# Side-chain changes in a minibinder against a chaperone

The binder covers a patch of helices and loops on a chaperone, or possibly a single domain of one. Arginines and acidic residues make up much of this surface, alongside a loop that presents leucine, tyrosine and proline. The structures and binding effects described here are all computed predictions, and none is an experimental finding.

Target sequence: MEQNAAERAAKAAGGQSALARVLGCTPQNVQRWCATGRVPAERVIPVEQATGVSRHDLRPDLYPDETSKAA

Starting binder, 92 residues: MSHRERAREAMEEALRAGDPEERKEARVEYYIHAFLARPELSARERIEAFERALRRTGEFSEAEIRRHVRLFGEILPIHVPRERRERERARQ

Here is the predicted structure of the unmutated complex.
Amino acid sequence: MEQNAAERAAKAAGGQSALARVLGCTPQNVQRWCATGRVPAERVIPVEQATGVSRHDLRPDLYPDETSKAA
Amino acid sequence: MSHRERAREAMEEALRAGDPEERKEARVEYYIHAFLARPELSARERIEAFERALRRTGEFSEAEIRRHVRLFGEILPIHVPRERRERERARQ
Repeated sequence: MEQNAAERAAKAAGGQSALARVLGCTPQNVQRWCATGRVPAERVIPVEQATGVSRHDLRPDLYPDETSKAA
Repeated sequence: MSHRERAREAMEEALRAGDPEERKEARVEYYIHAFLARPELSARERIEAFERALRRTGEFSEAEIRRHVRLFGEILPIHVPRERRERERARQ
């Protein structure tokens, strides 16, 4: 429960530096995302494509789950 | 957190950002949430205002603007049906 979606994405890619290389950004950017638990809106789909971590987990505020739409 | 609250946080991030890339990122977050928080505007009005806001900053290339406008255009329709249901409930 303590591992956020950004941390799961970094782990799936082989670490923060590995994810940064795939995305073409800095490891410091990825470290910040892991610390805050928030992947920038423009990065959500590329991270999902690279790692399999769902956009709904990465940014539920932007991509609510289909079941949450019934609220 | 509401979209208004997320927009406020993003504005604070943009104001304190130490470099242009962080500021640009925070500005995009700000406008996404700011216009998600405007259900009185049509989807078209929100997309057009989002594009104008990005152009006004002067920090985004045409390619960047097109990319962010496309992104917002993909996100926004997810939220519109939920807004309508919430408004209908509030009118009871």

The binder meets the target through helices 1, 2 and 4. Each variant is made from, and compared with, the parent sequence, meaning the best design up to that point.

## A53G

Binder Ala53, in helix 3, has no lasting contact with the target. The A53G variant is predicted to be a stronger binder than the starting design and becomes the parent sequence. Gly53 makes no lasting contact either, so the interface does not explain the gain.

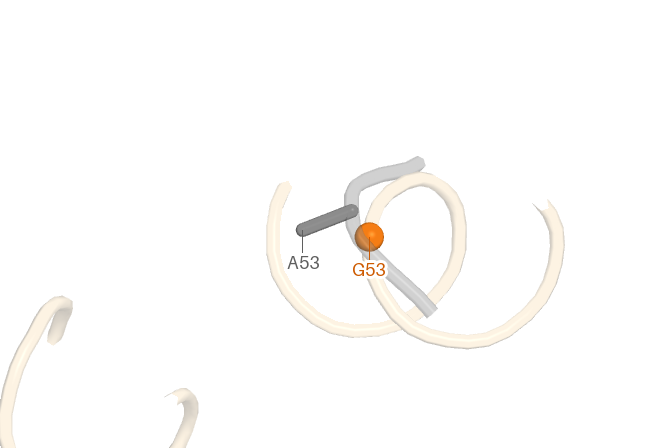
A53G is shown with the old side chain in gray and the new in orange; target residues, blue in close-ups, are too distant to appear. Throughout, dashed lines are the polar contacts of just the one model drawn; the description keeps to bonds found in a majority of the models.

## H68Y+L71K+I75M+R89W

In binder helix 4, His68 rests on target Glu42, Leu71 on Ala41 and Glu42, and Ile75 on Tyr63, while Arg89 has no steady partner. For predicted binding, these changes are very harmful, and the parent sequence stays.

The binder shifts position. Tyr68 and Lys71 lie against target Glu42, Met75 spans Leu62 and Tyr63, and Trp89 remains free. Losing the nonpolar contact with target Ala41 may contribute, though no change is isolated.

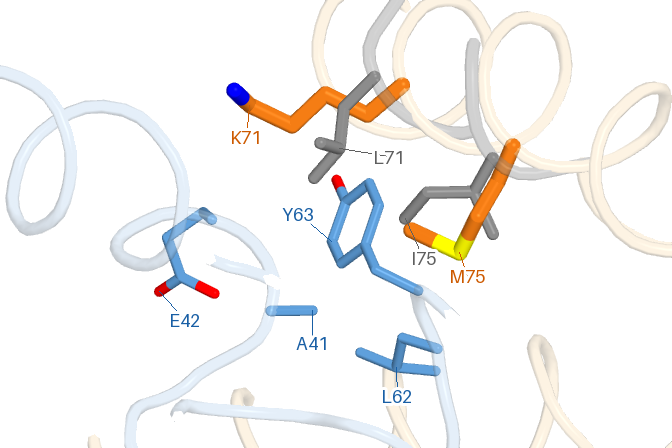
L71K and I75M are shown with target Ala41, Glu42, Leu62 and Tyr63.

## R6L+E25D+H33L+I75A

Binder Arg6, in helix 1, forms a salt bridge with target Asp61. In helix 2, Glu25 pairs with target Arg32 and touches Pro40, and His33 hydrogen-bonds to Arg59 and Asp61. Binder Ile75 meets Tyr63. Modeling suggests that replacing all four greatly loosens binding, so the variant is dropped.

No reliable bound arrangement emerges, leaving no new contacts to inspect. Disturbing three helices at once may remove too much support.

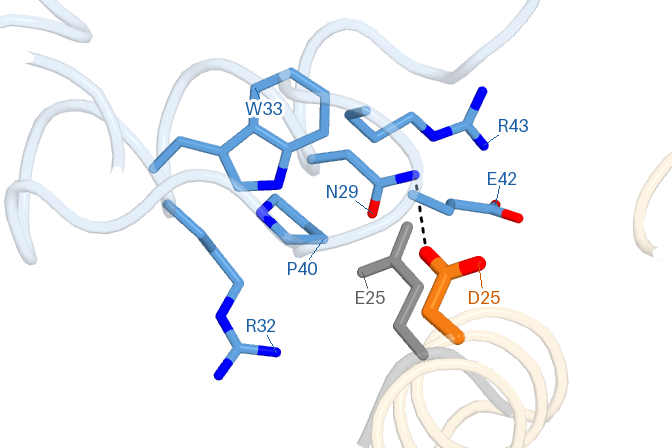
E25D is shown with target residues including Arg32, Pro40 and Glu42.

## E21D+L71A+I75Y+I78A

Binder Glu21, in helix 2, grazes target Asn29. Along helix 4, Leu71 covers target Ala41 and Glu42, Ile75 covers Tyr63, and Ile78 covers Tyr63 and Pro64. Benchmarked against the parent sequence, this variant ranks lower for predicted binding and is set aside.

Asp21 brushes target Asn29 and Arg32, and Tyr75 spreads over Ala41, Leu62 and Tyr63. Ala71 keeps only Glu42 and Ala78 only Pro64, while the hydrogen bonds of binder helix 2 rearrange. The larger tyrosine may not make up for two shortened neighbors.

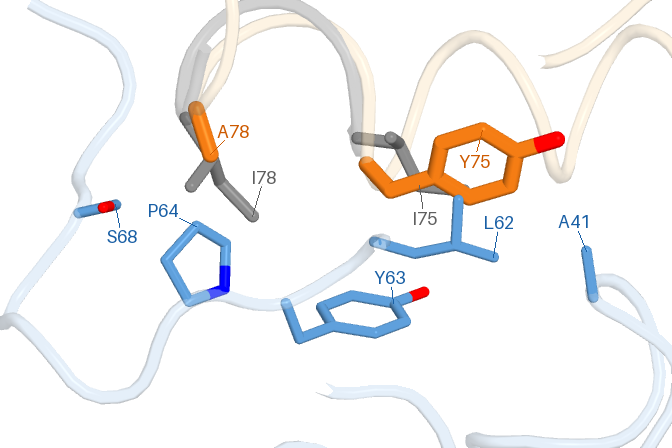
I78A and I75Y are shown with target Ala41, Leu62, Tyr63 and Pro64.

## R6N+E21W+E29Y+L36G

Binder Arg6 pairs with target Asp61. In helix 2, Glu21 and Leu36 lightly touch target Asn29 and Leu62, respectively, and Glu29 binds Arg59 and the backbone of Ala41. The prediction for this set is that binding is sharply down, and the parent sequence stands.

In a shifted complex, Trp21 lies on target Arg32, Trp33 and Pro40, and Tyr29 on Arg38, while Asn6 and Gly36 lose contact. The added aromatic packing and rearranged salt bridges apparently cannot replace the original polar network.

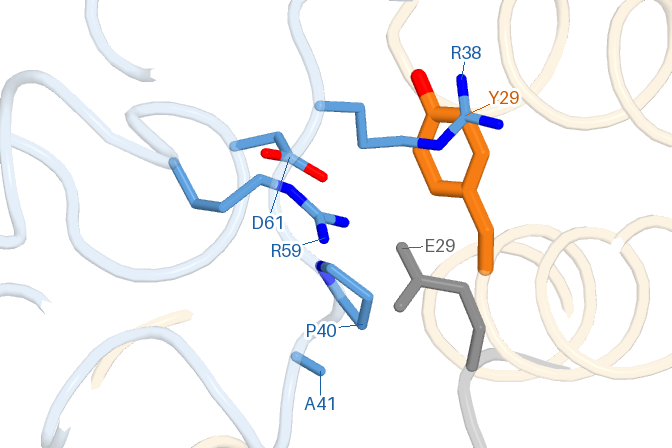
E29Y is shown with target Arg38, Pro40, Ala41, Arg59 and Asp61.

## E13G+E21W+E25D+R89Q

Binder Glu13, in helix 1, pairs with target Arg38, Glu21 skims Asn29, and Glu25 engages Arg32 and Pro40. Binder Arg89 is free. In comparison to the parent sequence, this variant shows a loss of predicted affinity and is not kept.

Both salt bridges disappear, Trp21 and Asp25 make only glancing contacts, and Gln89 makes none. Binder Glu29 also loses its hydrogen bond to target Ala41. These losses, and glycine's tendency to destabilize helices, could each contribute.

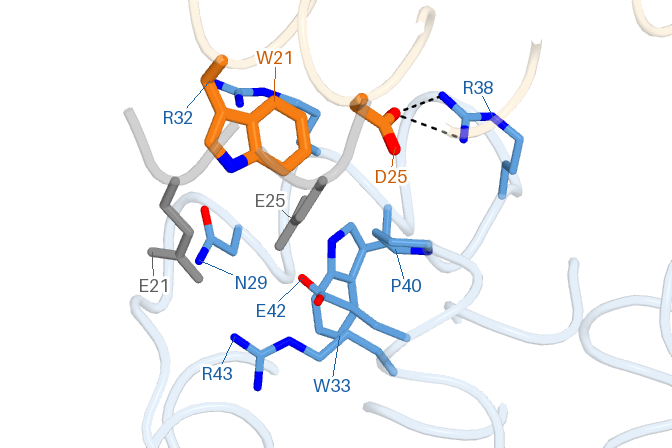
E25D and E21W are shown with target residues including Asn29, Arg32 and Pro40.

## E25P

Binder Glu25 pairs with target Arg32 and rests on Pro40, but also sits near the like charge of Glu42. The E25P variant is predicted to bind about as well as the parent sequence, which is retained.

Pro25 only brushes target Pro40. The salt bridge therefore seems dispensable, perhaps because its loss is offset by relief of the repulsion from Glu42.

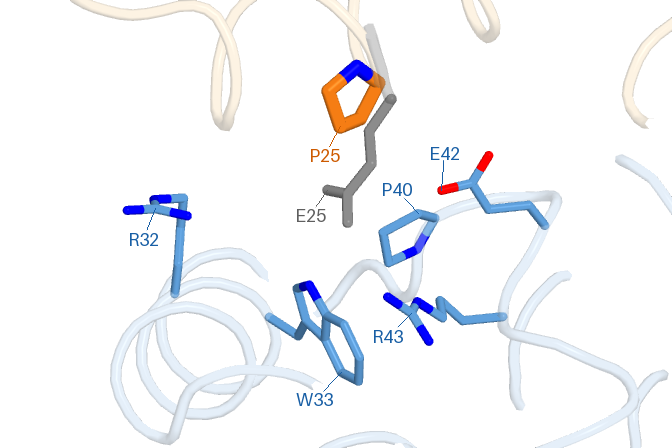
E25P is shown with target Arg32, Trp33, Pro40, Glu42 and Arg43.

## L71H

Binder Leu71 sits against target Ala41 and Glu42. For predicted binding, L71H is harmful, so leucine stays.

His71 keeps the contact with target Ala41 and gains a hydrogen bond to Tyr63, but leaves Glu42. Leucine's nonpolar fit appears to be worth more here than an added polar bond.

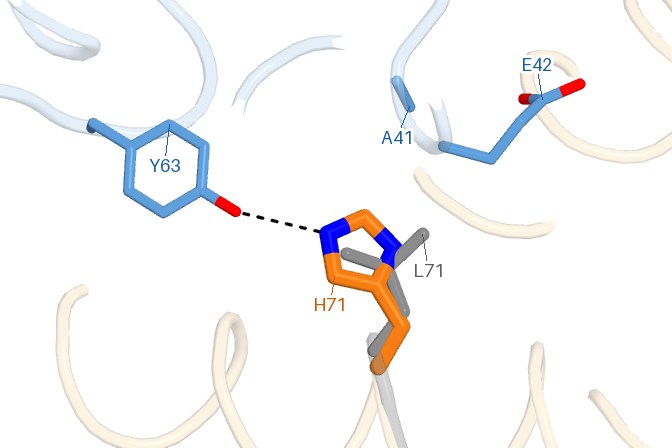
L71H is shown with target Ala41, Glu42 and Tyr63.

## E22Q

Binder Glu22, in helix 2, lies against target Arg32 and forms a salt bridge with it. The modeled complex suggests that E22Q tightens binding, and the change enters the parent sequence.

Gln22 keeps the packing without the charge pair. One possible reason is that the neutral amide eases crowding of negative charge beside binder Glu21 and Glu25, though the contacts alone do not explain the gain.

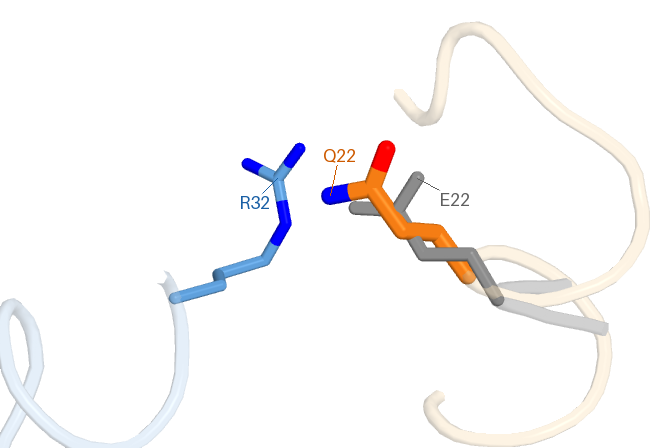
E22Q is shown with target Arg32.

## R6N+Q22W+I78S+R82K

Binder Arg6 pairs with target Asp61, and Gln22 leans on Arg32. In helix 4, Ile78 covers target Tyr63 and Pro64, and Arg82 also meets Pro64. Against the parent sequence, this variant ranks far lower for predicted binding and is discarded.

Trp22 stays on target Arg32, but Asn6 and Lys82 disengage and Ser78 merely skims the loop. The salt bridge from binder Glu13 is also lost. Reduced coverage of target Asp61 and Pro64 is a plausible cause.

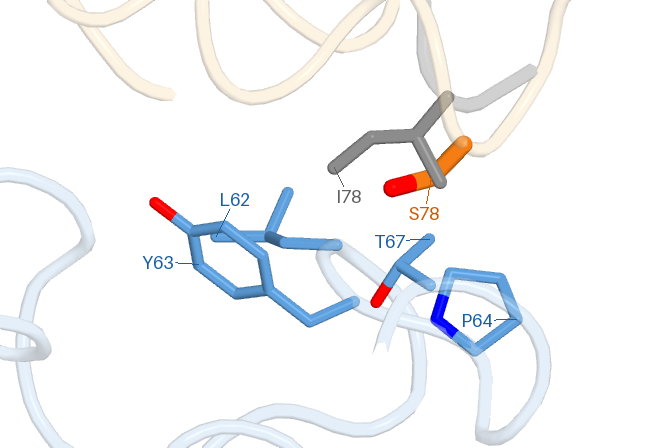
I78S is shown with target Leu62, Tyr63, Pro64 and Thr67.

## K24R+R27Y+E29D+H68L

Binder Lys24 and Arg27, in helix 2, have no steady target partners. Glu29 binds target Arg59 and the Ala41 backbone, and His68 touches and hydrogen-bonds to Glu42. Here the computed call is that binding is up, and all four changes join the parent sequence.

Asp29 pairs with both target Arg38 and Arg59, Leu68 rests on Glu42, and Arg24 and Tyr27 remain free. Binder Ile75 gains contact with Leu62, while Arg6 loses its salt bridge and His33 its bond to Arg59. The double pairing of Asp29 is an attractive explanation, but the credit cannot be divided.

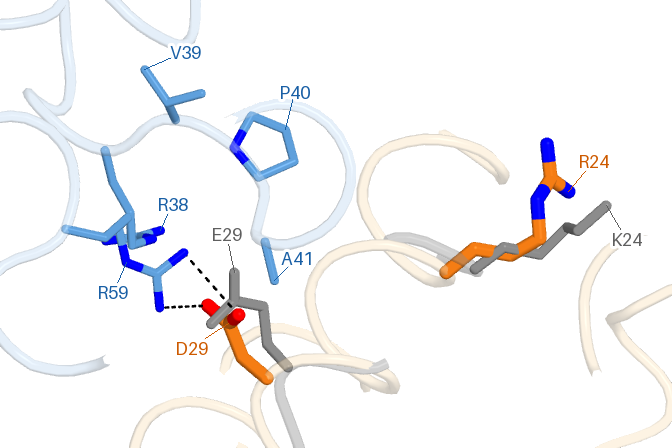
E29D and K24R are shown with target residues including Arg38, Ala41 and Arg59.

## Q22W

Binder Gln22 lies along target Arg32. Compared with the parent sequence, the binder carrying Q22W shows essentially no change in predicted affinity, and glutamine stays. Trp22 meets the same arginine and finds no further partner, which may be why its bulk adds nothing.

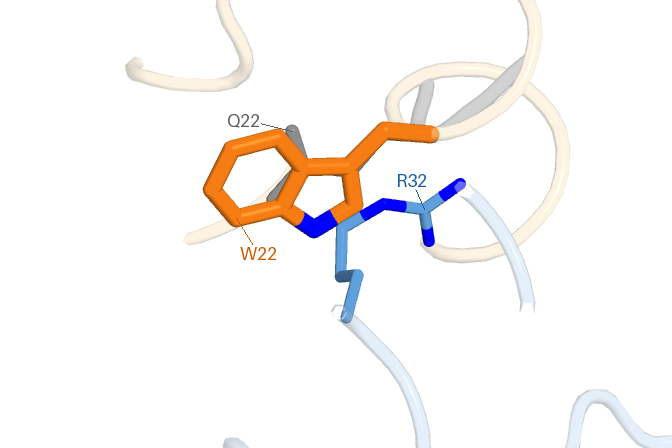
Q22W is shown with target Arg32.

## R6L+E13D+E25Q+D29S

Binder Arg6 touches target Asp61. Among the binder's acids, Glu13 pairs with target Arg38, Glu25 with Arg32, and Asp29 with Arg38 and Arg59. This variant is predicted to be a much weaker binder than the parent sequence and is dropped.

Leu6 still touches target Asp61, Asp13 scarcely reaches Arg38, Gln25 keeps only Pro40, and Ser29 hydrogen-bonds to Arg59. Helix 4 also loses some packing. Removing these salt bridges together probably leaves the target's arginines poorly matched.

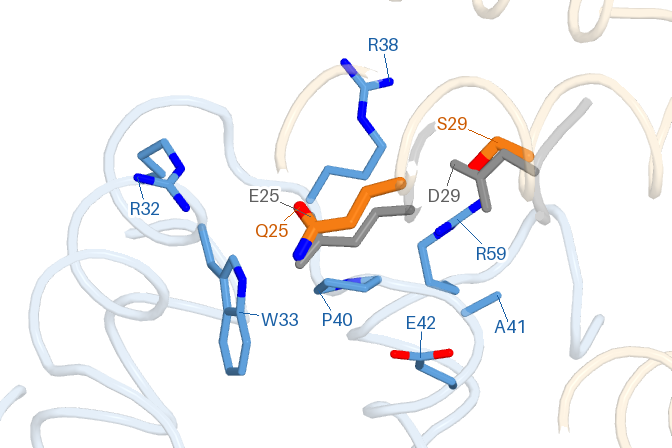
E25Q and D29S are shown with target residues including Arg32, Arg38, Pro40 and Arg59.

## E21L+E25D+R82K+R85E

Binder Glu21 grazes target Asn29 and Arg32, and Glu25 engages Arg32 and Pro40. In helix 4, Arg82 meets target Pro64 and Arg85 pairs with Glu66. The modeled complex suggests that these changes loosen binding, so none is kept.

Leu21 brushes target Asn29, Asp25 retains only Pro40, and Lys82 and Glu85 lose contact. The charge reversal at binder position 85, whose former partner is acidic, may account for part of the loss.

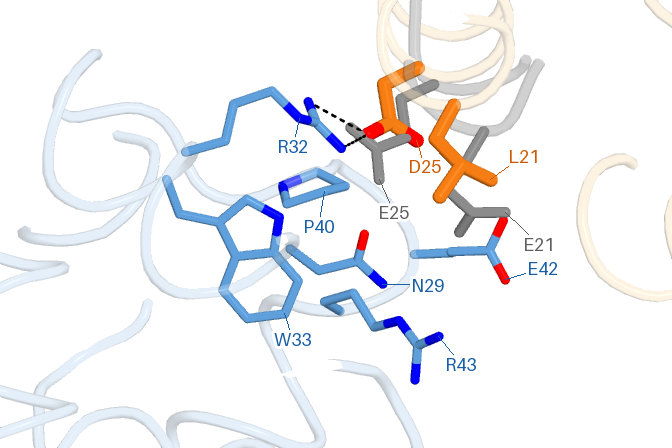
E25D and E21L are shown with target residues including Asn29, Arg32 and Pro40.

## E25K

Binder Glu25 forms a salt bridge with target Arg32 and touches Pro40. For binding to the target, E25K is predicted to be harmful, and the parent sequence stands.

Lys25 keeps target Pro40 and pairs with Glu42 instead, but comes close to Arg43. Since proline is tolerated in an earlier parent sequence, repulsion from this arginine-rich surface is a likelier cause than the missing Arg32 bridge alone.

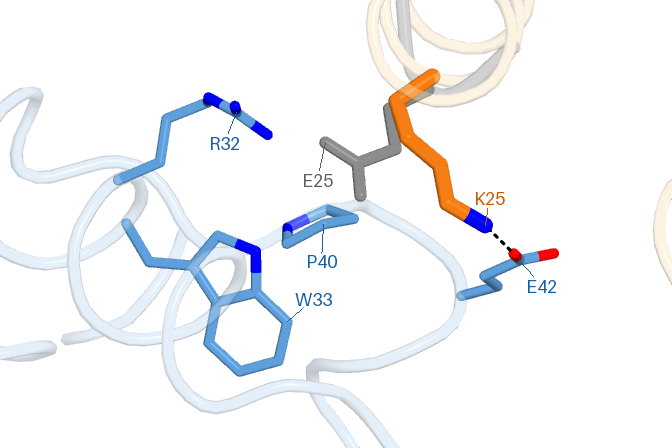
E25K is shown with target Arg32, Trp33, Pro40 and Glu42.

## H3Y+D19N+L71D+I75M

Binder His3, in helix 1, grazes target Asp61, and Asp19, in a loop, grazes Arg32. Leu71 covers target Ala41 and Glu42, and Ile75 covers Leu62 and Tyr63. Benchmarked against the parent sequence, this variant ranks far lower for predicted binding and is set aside.

Tyr3 and Asn19 have no steady contacts, and Met75 keeps both partners. Asp71 leaves its site and only brushes target Tyr63. An acid likely suits the spot beside target Glu42 poorly, although the other changes may share the blame.

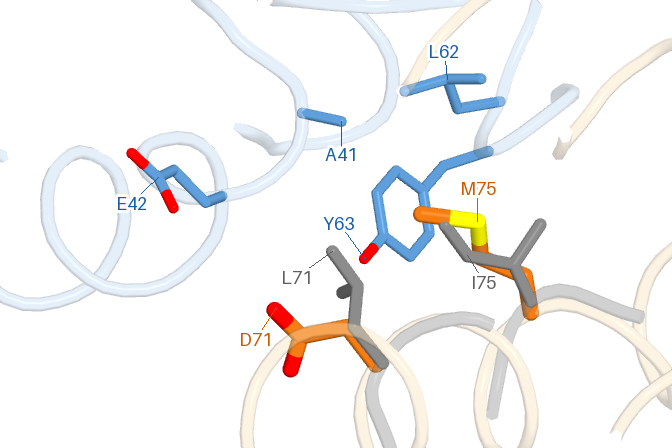
I75M and L71D are shown with target Ala41, Glu42, Leu62 and Tyr63.

## H33K

Binder His33 rests against target Asp61 and hydrogen-bonds to it. The call for H33K is that predicted binding is sharply down, so histidine stays.

Lys33 gains a salt bridge with target Asp61 but brings its positive charge close to Arg59. A mostly neutral histidine can probably serve the acid without repelling the neighboring arginine.

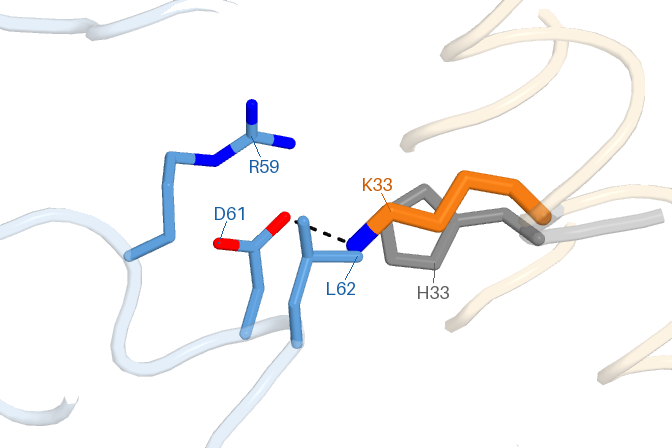
H33K is shown with target Arg59, Asp61 and Leu62.

## R6K

Binder Arg6 lies against target Asp61. In comparison to the parent sequence, the binder carrying R6K shows a loss of predicted affinity and is not kept.

Lys6 still touches Asp61, while binder Arg82 loses target Pro64. Positive charge alone seems insufficient, and arginine's longer reach and flat head may matter, though the local contacts do not settle this.

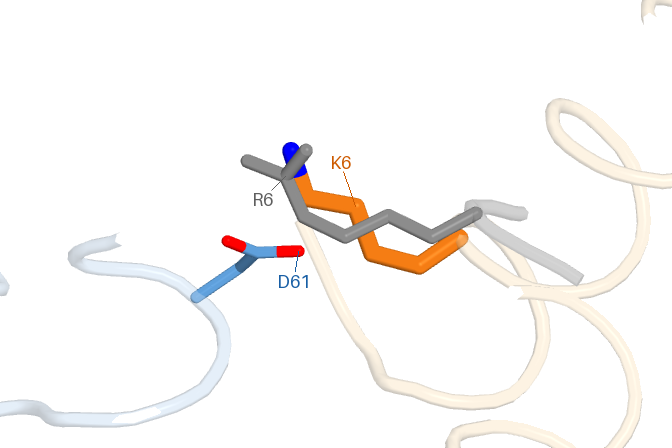
R6K is shown with target Asp61.

## D29A

Binder Asp29 bridges target Arg38 and Arg59. The D29A variant is predicted to be a weaker binder than the parent sequence, so aspartate stays.

Ala29 has no steady contact, and binder Ile75 loses target Leu62. Binder Arg6, Glu21 and His33 gain polar links to target Asp61, Arg43 and Arg59, respectively, but these apparently do not compensate. This single change supports a role for the acid between the two arginines.

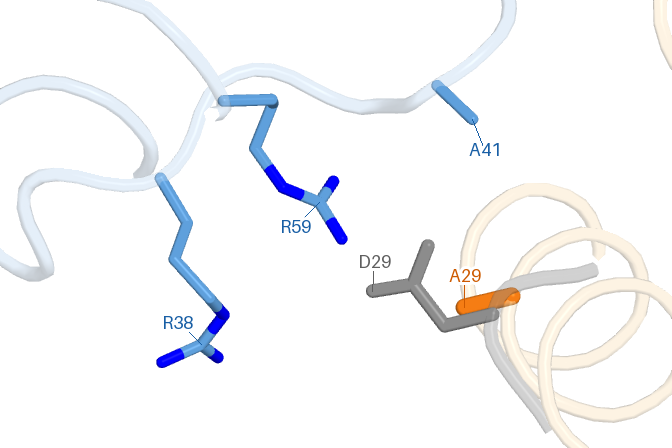
D29A is shown with target Arg38, Ala41 and Arg59.

## The resulting design and what the target favors

The best design carries A53G+E22Q+K24R+R27Y+E29D+H68L. It ranks far above the starting design in predicted binding, and its interface is modeled with confidence.

Final sequence: MSHRERAREAMEEALRAGDPEQRREAYVDYYIHAFLARPELSARERIEAFERGLRRTGEFSEAEIRRLVRLFGEILPIHVPRERRERERARQ

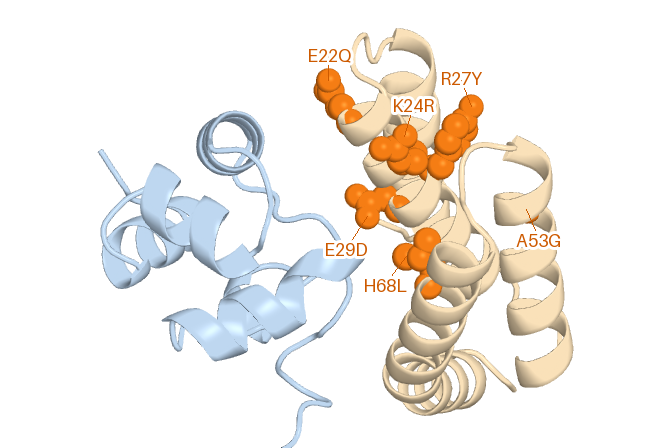
The final complex is shown with the target in pale blue, the binder in pale orange and side chains that differ from the start as orange spheres.

The predictions favor a binder that combines nonpolar packing with well-placed charge. On binder helix 4, Leu68 and Leu71 cover the patch at target Ala41 and Glu42, while Ile75, Ile78, His79 and Arg82 follow the loop from Leu62 to Pro64, and Arg85 pairs with Glu66. Of these, only the preference for Leu71 is tested by a single change.

On binder helices 1 and 2, the predictions favor an acid at position 29 for target Arg38 and Arg59, supported by Glu13, and histidine at 33 and arginine at 6 facing target Asp61. Binder position 22 does well with a neutral side chain against target Arg32, and position 25 can give up its salt bridge.

The predictions disfavor lysine at binder positions 6, 25 and 33, polar replacements for Leu71, and combinations that shorten the nonpolar side chains of helix 4 or remove several salt bridges. Because opposite charges sit close together on this target, a new charge pair is unlikely to improve predicted binding if it also brings like charges together.